The target is the regulatory protein ArsR from Fluviicola, or possibly one domain of it: MGAKKKHIFKHETNRNAELGLIVSASARIEILEYLDNHQIMNIPMLEQFIPLHKKTLNHHVSLIERCGLIKGYYLGNTYFWSKNEDMLEEWDKIRWSFTT

The starting design is a 74-residue minibinder: SVIDMLAPDAGALFDAMEADPNSKRAERQARGLIRRSENRLRRVIDNGGSSEQVERTKFILLIARLLLKKHLAQ

The two are predicted to dock like this:
Amino acid sequence: MGAKKKHIFKHETNRNAELGLIVSASARIEILEYLDNHQIMNIPMLEQFIPLHKKTLNHHVSLIERCGLIKGYYLGNTYFWSKNEDMLEEWDKIRWSFTT
Amino acid sequence: SVIDMLAPDAGALFDAMEADPNSKRAERQARGLIRRSENRLRRVIDNGGSSEQVERTKFILLIARLLLKKHLAQ
Repeated sequence: MGAKKKHIFKHETNRNAELGLIVSASARIEILEYLDNHQIMNIPMLEQFIPLHKKTLNHHVSLIERCGLIKGYYLGNTYFWSKNEDMLEEWDKIRWSFTT
Repeated sequence: SVIDMLAPDAGALFDAMEADPNSKRAERQARGLIRRSENRLRRVIDNGGSSEQVERTKFILLIARLLLKKHLAQ
């Protein structure tokens, strides 16, 4: 019986692993810290603060959104995000990675 | 519908404040948008609107308040 036995991961352990992957890139840490400090964001705002191209920023933000940490809506022609208030515990867990 | 105008107006408010951080017209627009969004939120809740309608209206209100706060702090 090779590697047939795995521990049944608790839901919390799987969530923590997903959060670890999100904060494994410095760009995503910078984006998350920006949002935590400013409460709202869009790509134009991030471009003024983080020296990355729009397409790269969009990619990182999309990964953050898929994990559930942020929610957003189109307001006119611009998409805005804020923290997902259902995920505040997860936000607390990732703040250790922030530089400020 | 009123909610349909709130989202474009929030976007326009962002654009106006980015173009002129000292705009008093944009400040008045922000205060009006906040008032309209508060009134719409109450009506959506009272009329049994969907959770998505409520959530979207709350988001617009949050954005308008934060944009005004940023604008006043310069």

The binder lays helices 1 and 3 against target strands carrying K71, Y73, L75 and F80, with the target's I40 and M45 alongside. All structures and outcomes here are computed, and none is measured in a lab. Each round alters the best design so far, called the reference, which at first is the starting design.

## Round 1: F59W and K70T

Binder F59, on helix 3, rests against target G72, Y73, L75, F80 and W81, while binder K70 only grazes target M45. Is there any predicted binding penalty from F59W with K70T?

Yes, a penalty is predicted, and the reference stays. The variant has no reliable placement on the target. Tryptophan may be too bulky here, though the two changes cannot be separated.

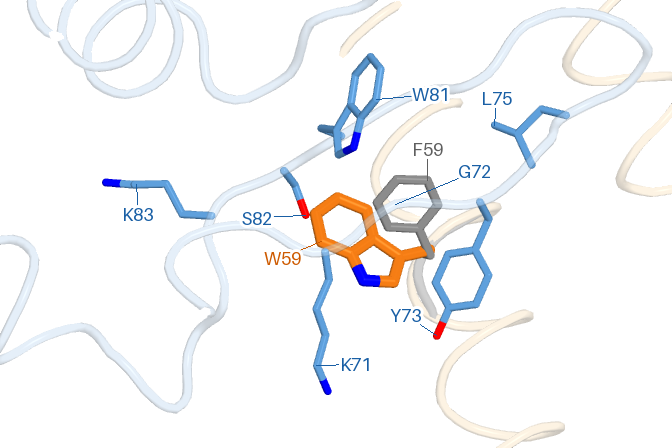
F59W near target Y73, L75 and W81, with the old side chain gray, the new one orange and target residues blue. These views use one predicted model apiece and draw its polar contacts as dashes; only those that persist from model to model count as bonds in the text.

## Round 2: A7F and F59K

Binder A7, on helix 1, touches target L75 and shares a backbone hydrogen bond with target G76. Would A7F, paired with F59K among the target's aromatic residues, hurt modelled binding?

Yes, it is predicted to hurt, and the pose is uncertain. Burying lysine's charge in a nonpolar patch is a plausible cost, as is crowding at position 7.

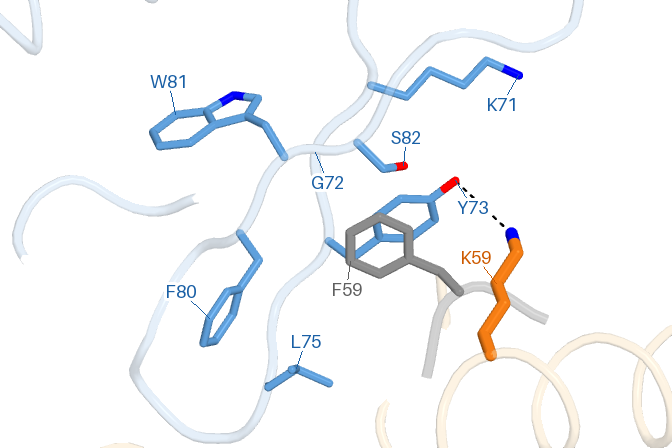
F59K beside target Y73, L75, F80 and W81.

## Round 3: E55Y and K70F

Binder E55, on helix 3, forms a salt bridge with target K71 and both leans on and hydrogen-bonds to target Y73. If we introduce E55Y, along with K70F at the rim, should we expect improvement?

No, expect a decline. The new contacts are unclear, but tyrosine cannot keep the salt bridge. K70F may also contribute.

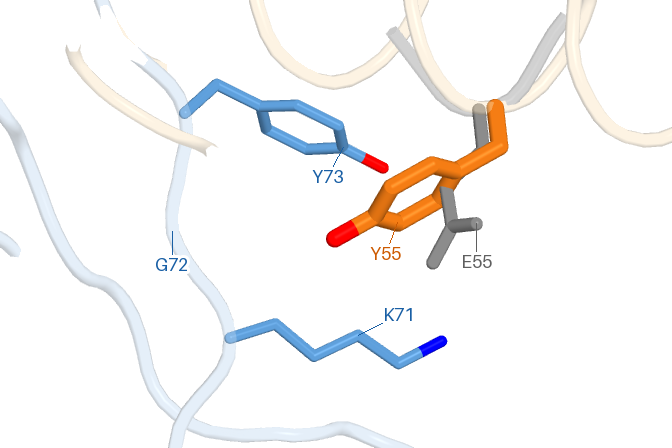
E55Y beside target K71, G72 and Y73, with the variant overlaid on the reference pose.

## Round 4: E55M

Does E55M alone, replacing the binder's partner for target K71 and Y73, carry a computed binding penalty?

Yes, it does, and no dependable pose emerges. Methionine is flexible like glutamate but uncharged. Together with round 3, this suggests that the carboxylate matters.

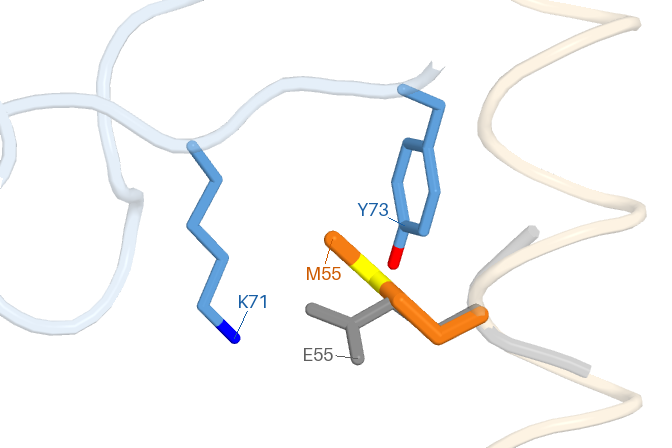
E55M beside target K71 and Y73, overlaid on the reference pose.

## Round 5: A10L

Binder A10, on helix 1, sets its methyl group against target L75. Would A10L be expected to hurt how the binder sticks?

Yes, it is predicted to hurt, and the binder's position becomes doubtful. Leucine offers more nonpolar surface, but the helix may lie too close to the target to accommodate it.

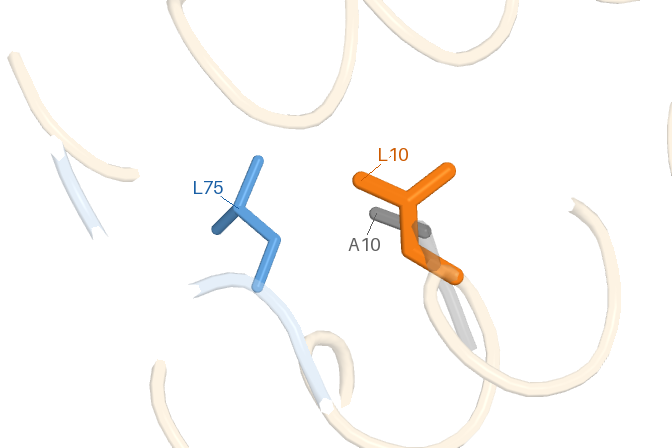
A10L next to target L75.

## Round 6: A7S

If we introduce A7S, where the binder's alanine meets target L75 and G76, should we expect a better design?

No, expect a worse one, with no settled pose. Serine is small and could keep the backbone hydrogen bond, so the cost may come from placing a hydroxyl beside a leucine.

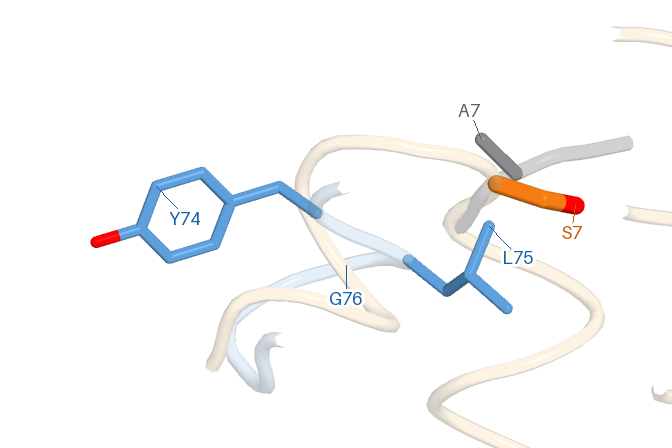
A7S near target Y74, L75 and G76, overlaid on the reference pose.

## Round 7: A7L and F59M

Binder A7 and F59 both touch target L75. Is there any modelled binding penalty from A7L with F59M, which keep both positions nonpolar?

Yes, a penalty is predicted, and the new contacts cannot be read with confidence. Leucine may crowd position 7, methionine may replace a flat ring poorly, or both.

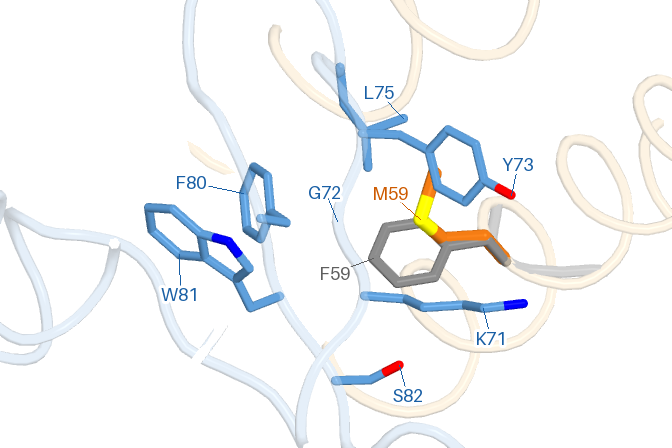
F59M among target Y73, L75, F80 and W81, overlaid on the reference pose.

## Round 8: F14I

Binder F14, on helix 1, lies against target N42, M45 and F80. Would F14I weaken the predicted hold on the target?

Yes, it is expected to. No trustworthy pose shows why, but the shorter, branched isoleucine probably cannot span the surface that the ring covers.

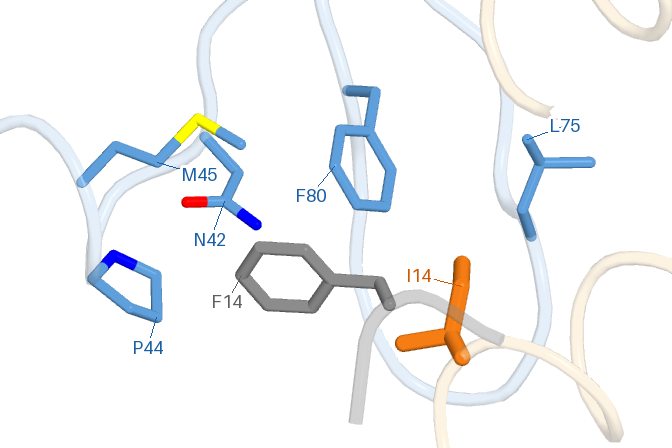
F14I near target N42, M45 and F80.

## Round 9: R56I and F59V

Binder R56 rests on target Y73, which binder F59 also touches from a helical turn away. Should we expect improvement from R56I with F59V?

No, expect a decline, with the binder's placement unresolved. Both replacements are shorter and branch near the backbone, so either could leave the tyrosine less well covered.

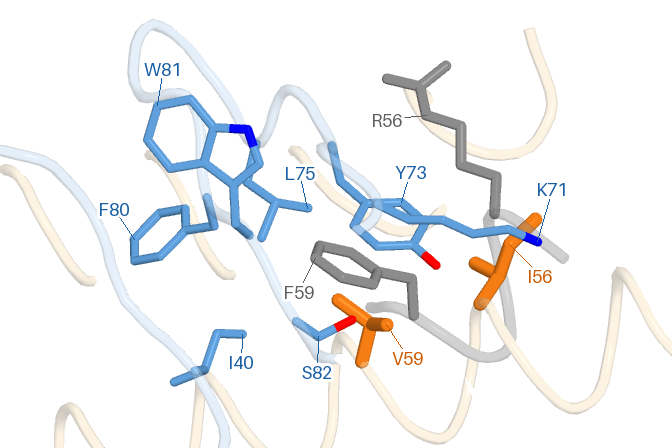
F59V and R56I near target Y73, L75, F80 and W81.

## Round 10: F59L

Is any binding penalty computed for F59L alone, which removes the binder's ring from beside target Y73, F80 and W81?

Yes, there is a predicted penalty, and the starting design remains the reference. The pose is unreliable, but this single change suggests that the site needs phenylalanine's size or flat shape as well as its hydrophobicity.

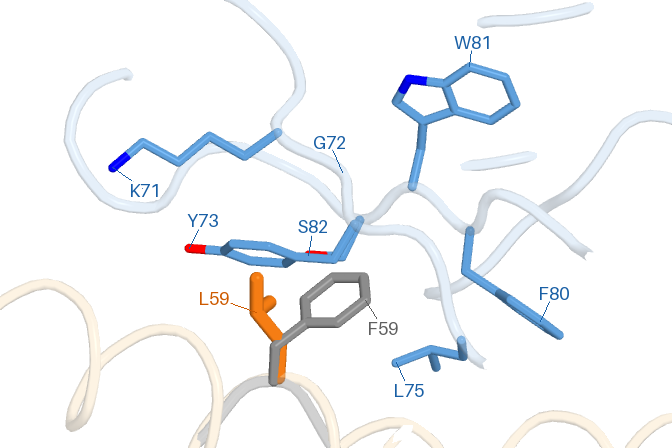
F59L among target Y73, L75, F80 and W81, overlaid on the reference pose.

## Round 11: P8D and I63M

Binder P8, on helix 1, just brushes target G76, while binder I63, on helix 3, sits against target I40, L75 and F80. Would P8D with I63M hurt modelled binding?

No, it is predicted to help a great deal, and both changes enter the reference. D8 still only brushes G76, and M63 keeps isoleucine's partners. Binder F59 gains contact with target I40, while binder F14 loses target N42. Flexible methionine may fit the patch better, and removing proline may steady helix 1, but neither change can be credited alone.

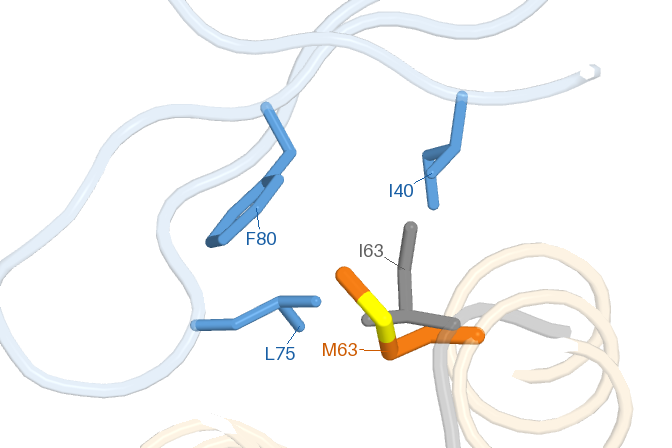
I63M against target I40, L75 and F80.

## Round 12: F59I

Binder F59 now touches target I40, Y73, L75, F80, W81 and S82. If we introduce F59I, should we expect the binder to improve?

No, expect a steep decline and no well-defined pose. As with leucine, a smaller aliphatic side chain seems unable to stand in for the ring.

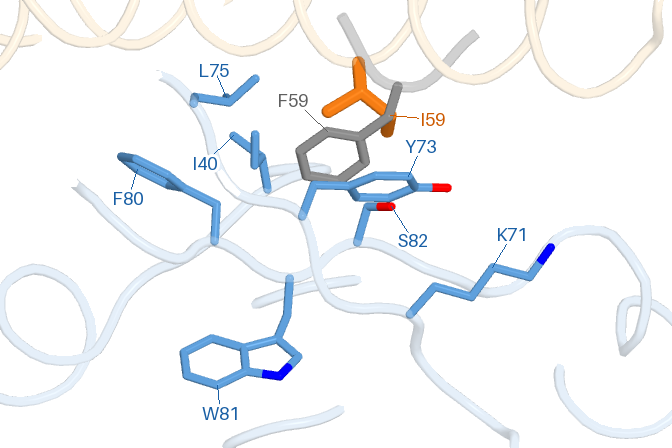
F59I among target I40, Y73, L75, F80 and W81.

## Round 13: R56I

Binder R56 still leans on target Y73. Is there any predicted binding penalty from R56I by itself?

Yes, a large one. I56 also touches Y73, so the contacts do not explain the drop. Arginine's reach, charge or greater tendency to form a helix may matter.

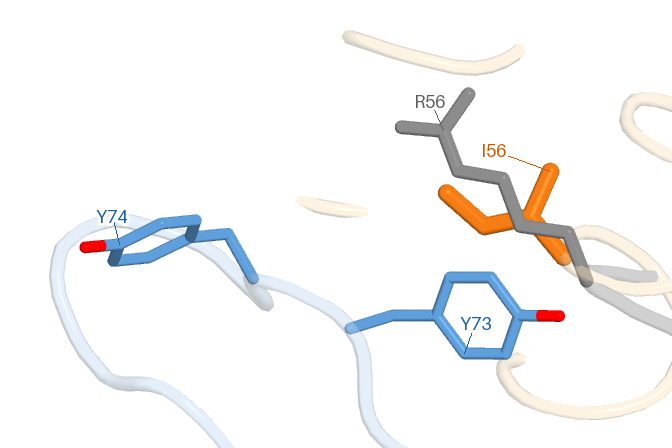
R56I beside target Y73 and Y74.

## Round 14: G11T

Binder G11, on helix 1, makes only glancing contact with target L75 and G76. Would G11T hurt computed binding?

Yes, it is predicted to hurt badly, and the binder has no clear placement. Glycine may allow a close approach that threonine's branched side chain blocks, so light contact need not mean spare room.

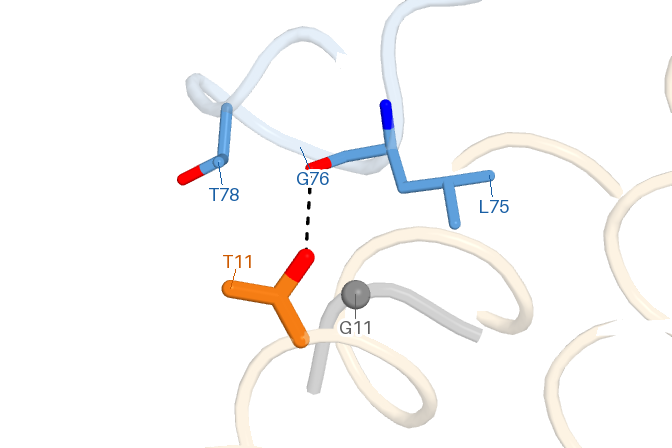
G11T near target L75, G76 and T78.

## Round 15: F14S

In the reference, binder F14 covers target M45 and F80. Should we expect F14S to improve the design?

No, expect a large decline, which leaves the reference unchanged. S14 scarcely reaches F80 and no longer meets M45. Lost nonpolar contact is the likely cause, consistent with F14I.

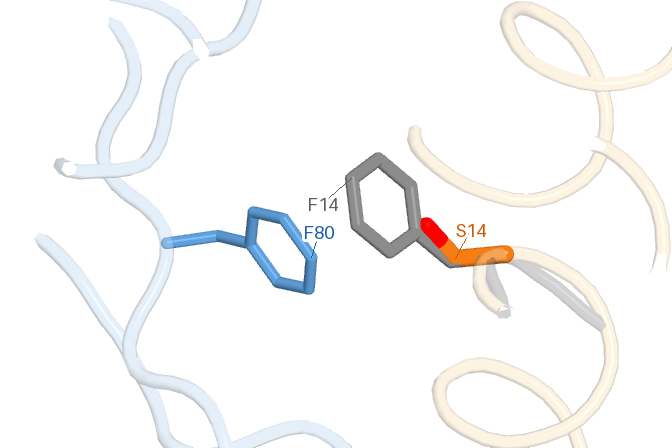
F14S near target F80, with the old binder overlaid on the new pose.

## Round 16: S51K

Binder S51, on helix 3, has no consistent contact with the target. Does S51K bring any modelled binding penalty?

None; it is a predicted bonus, and K51 joins the reference. The lysine forms a salt bridge with target D86, in a loop. Binder E55 regains the bridge to target K71 seen in the starting design, and binder L62 picks up target I40. The added charge pair probably helps anchor this end of the helix.

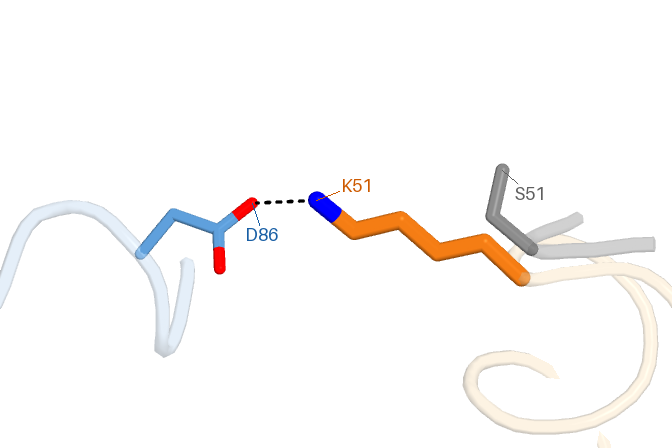
S51K beside target D86.

## Round 17: L62V

Binder L62, on helix 3, now rests on target I40. If we introduce L62V, should we expect improvement?

No, expect no meaningful change, so the reference keeps L62. The pose shifts, however, and V62 meets target M87 and E90. Binder A7, E38 and L41 gain contact with target L75, F98 and W91, respectively. The salt bridges from binder K51 and E55 disappear, as does binder E52's contact with target Y73. These gains and losses may roughly cancel.

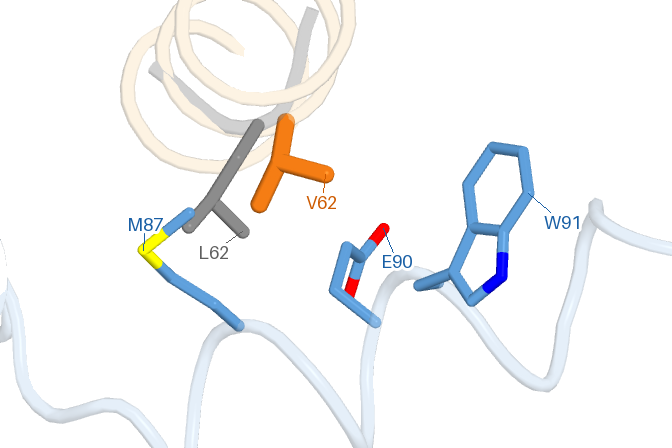
L62V near target M87, E90 and W91, with the old binder overlaid on the new pose.

## What the predictions favor

The best design in the series carries P8D, S51K and I63M, and ranks far above the start with a confidently modelled interface: SVIDMLADDAGALFDAMEADPNSKRAERQARGLIRRSENRLRRVIDNGGSKEQVERTKFILLMARLLLKKHLAQ

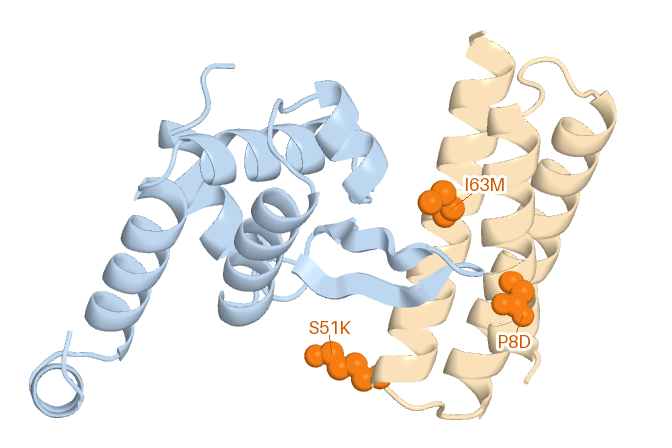
The final complex, with the target pale blue, the binder pale orange and the side chains from P8D, S51K and I63M as orange spheres.

The predictions favor a closely fitted nonpolar core. Binder position 59 prefers phenylalanine against target Y73, L75, F80 and W81, and position 14 prefers it against target M45 and F80. Binder L62, M63 and L66 cover target I40, although M63 is supported only in combination with D8. Valine is tolerated at 62, with a shifted pose.

Where helix 1 passes target L75 and G76, the predictions favor the binder's small A7, A10 and G11. On helix 3 they favor long, charged side chains: K51 for target D86, E55 for target K71, and R56 against target Y73. Binder E55 also lies near the like-charged target D86, a repulsion that K51 may soften.

The changes to avoid in the binder, by these predictions, are replacing the rings at 14 and 59, adding bulk or a hydroxyl to the small face of helix 1, and trading E55 or R56 for a nonpolar residue.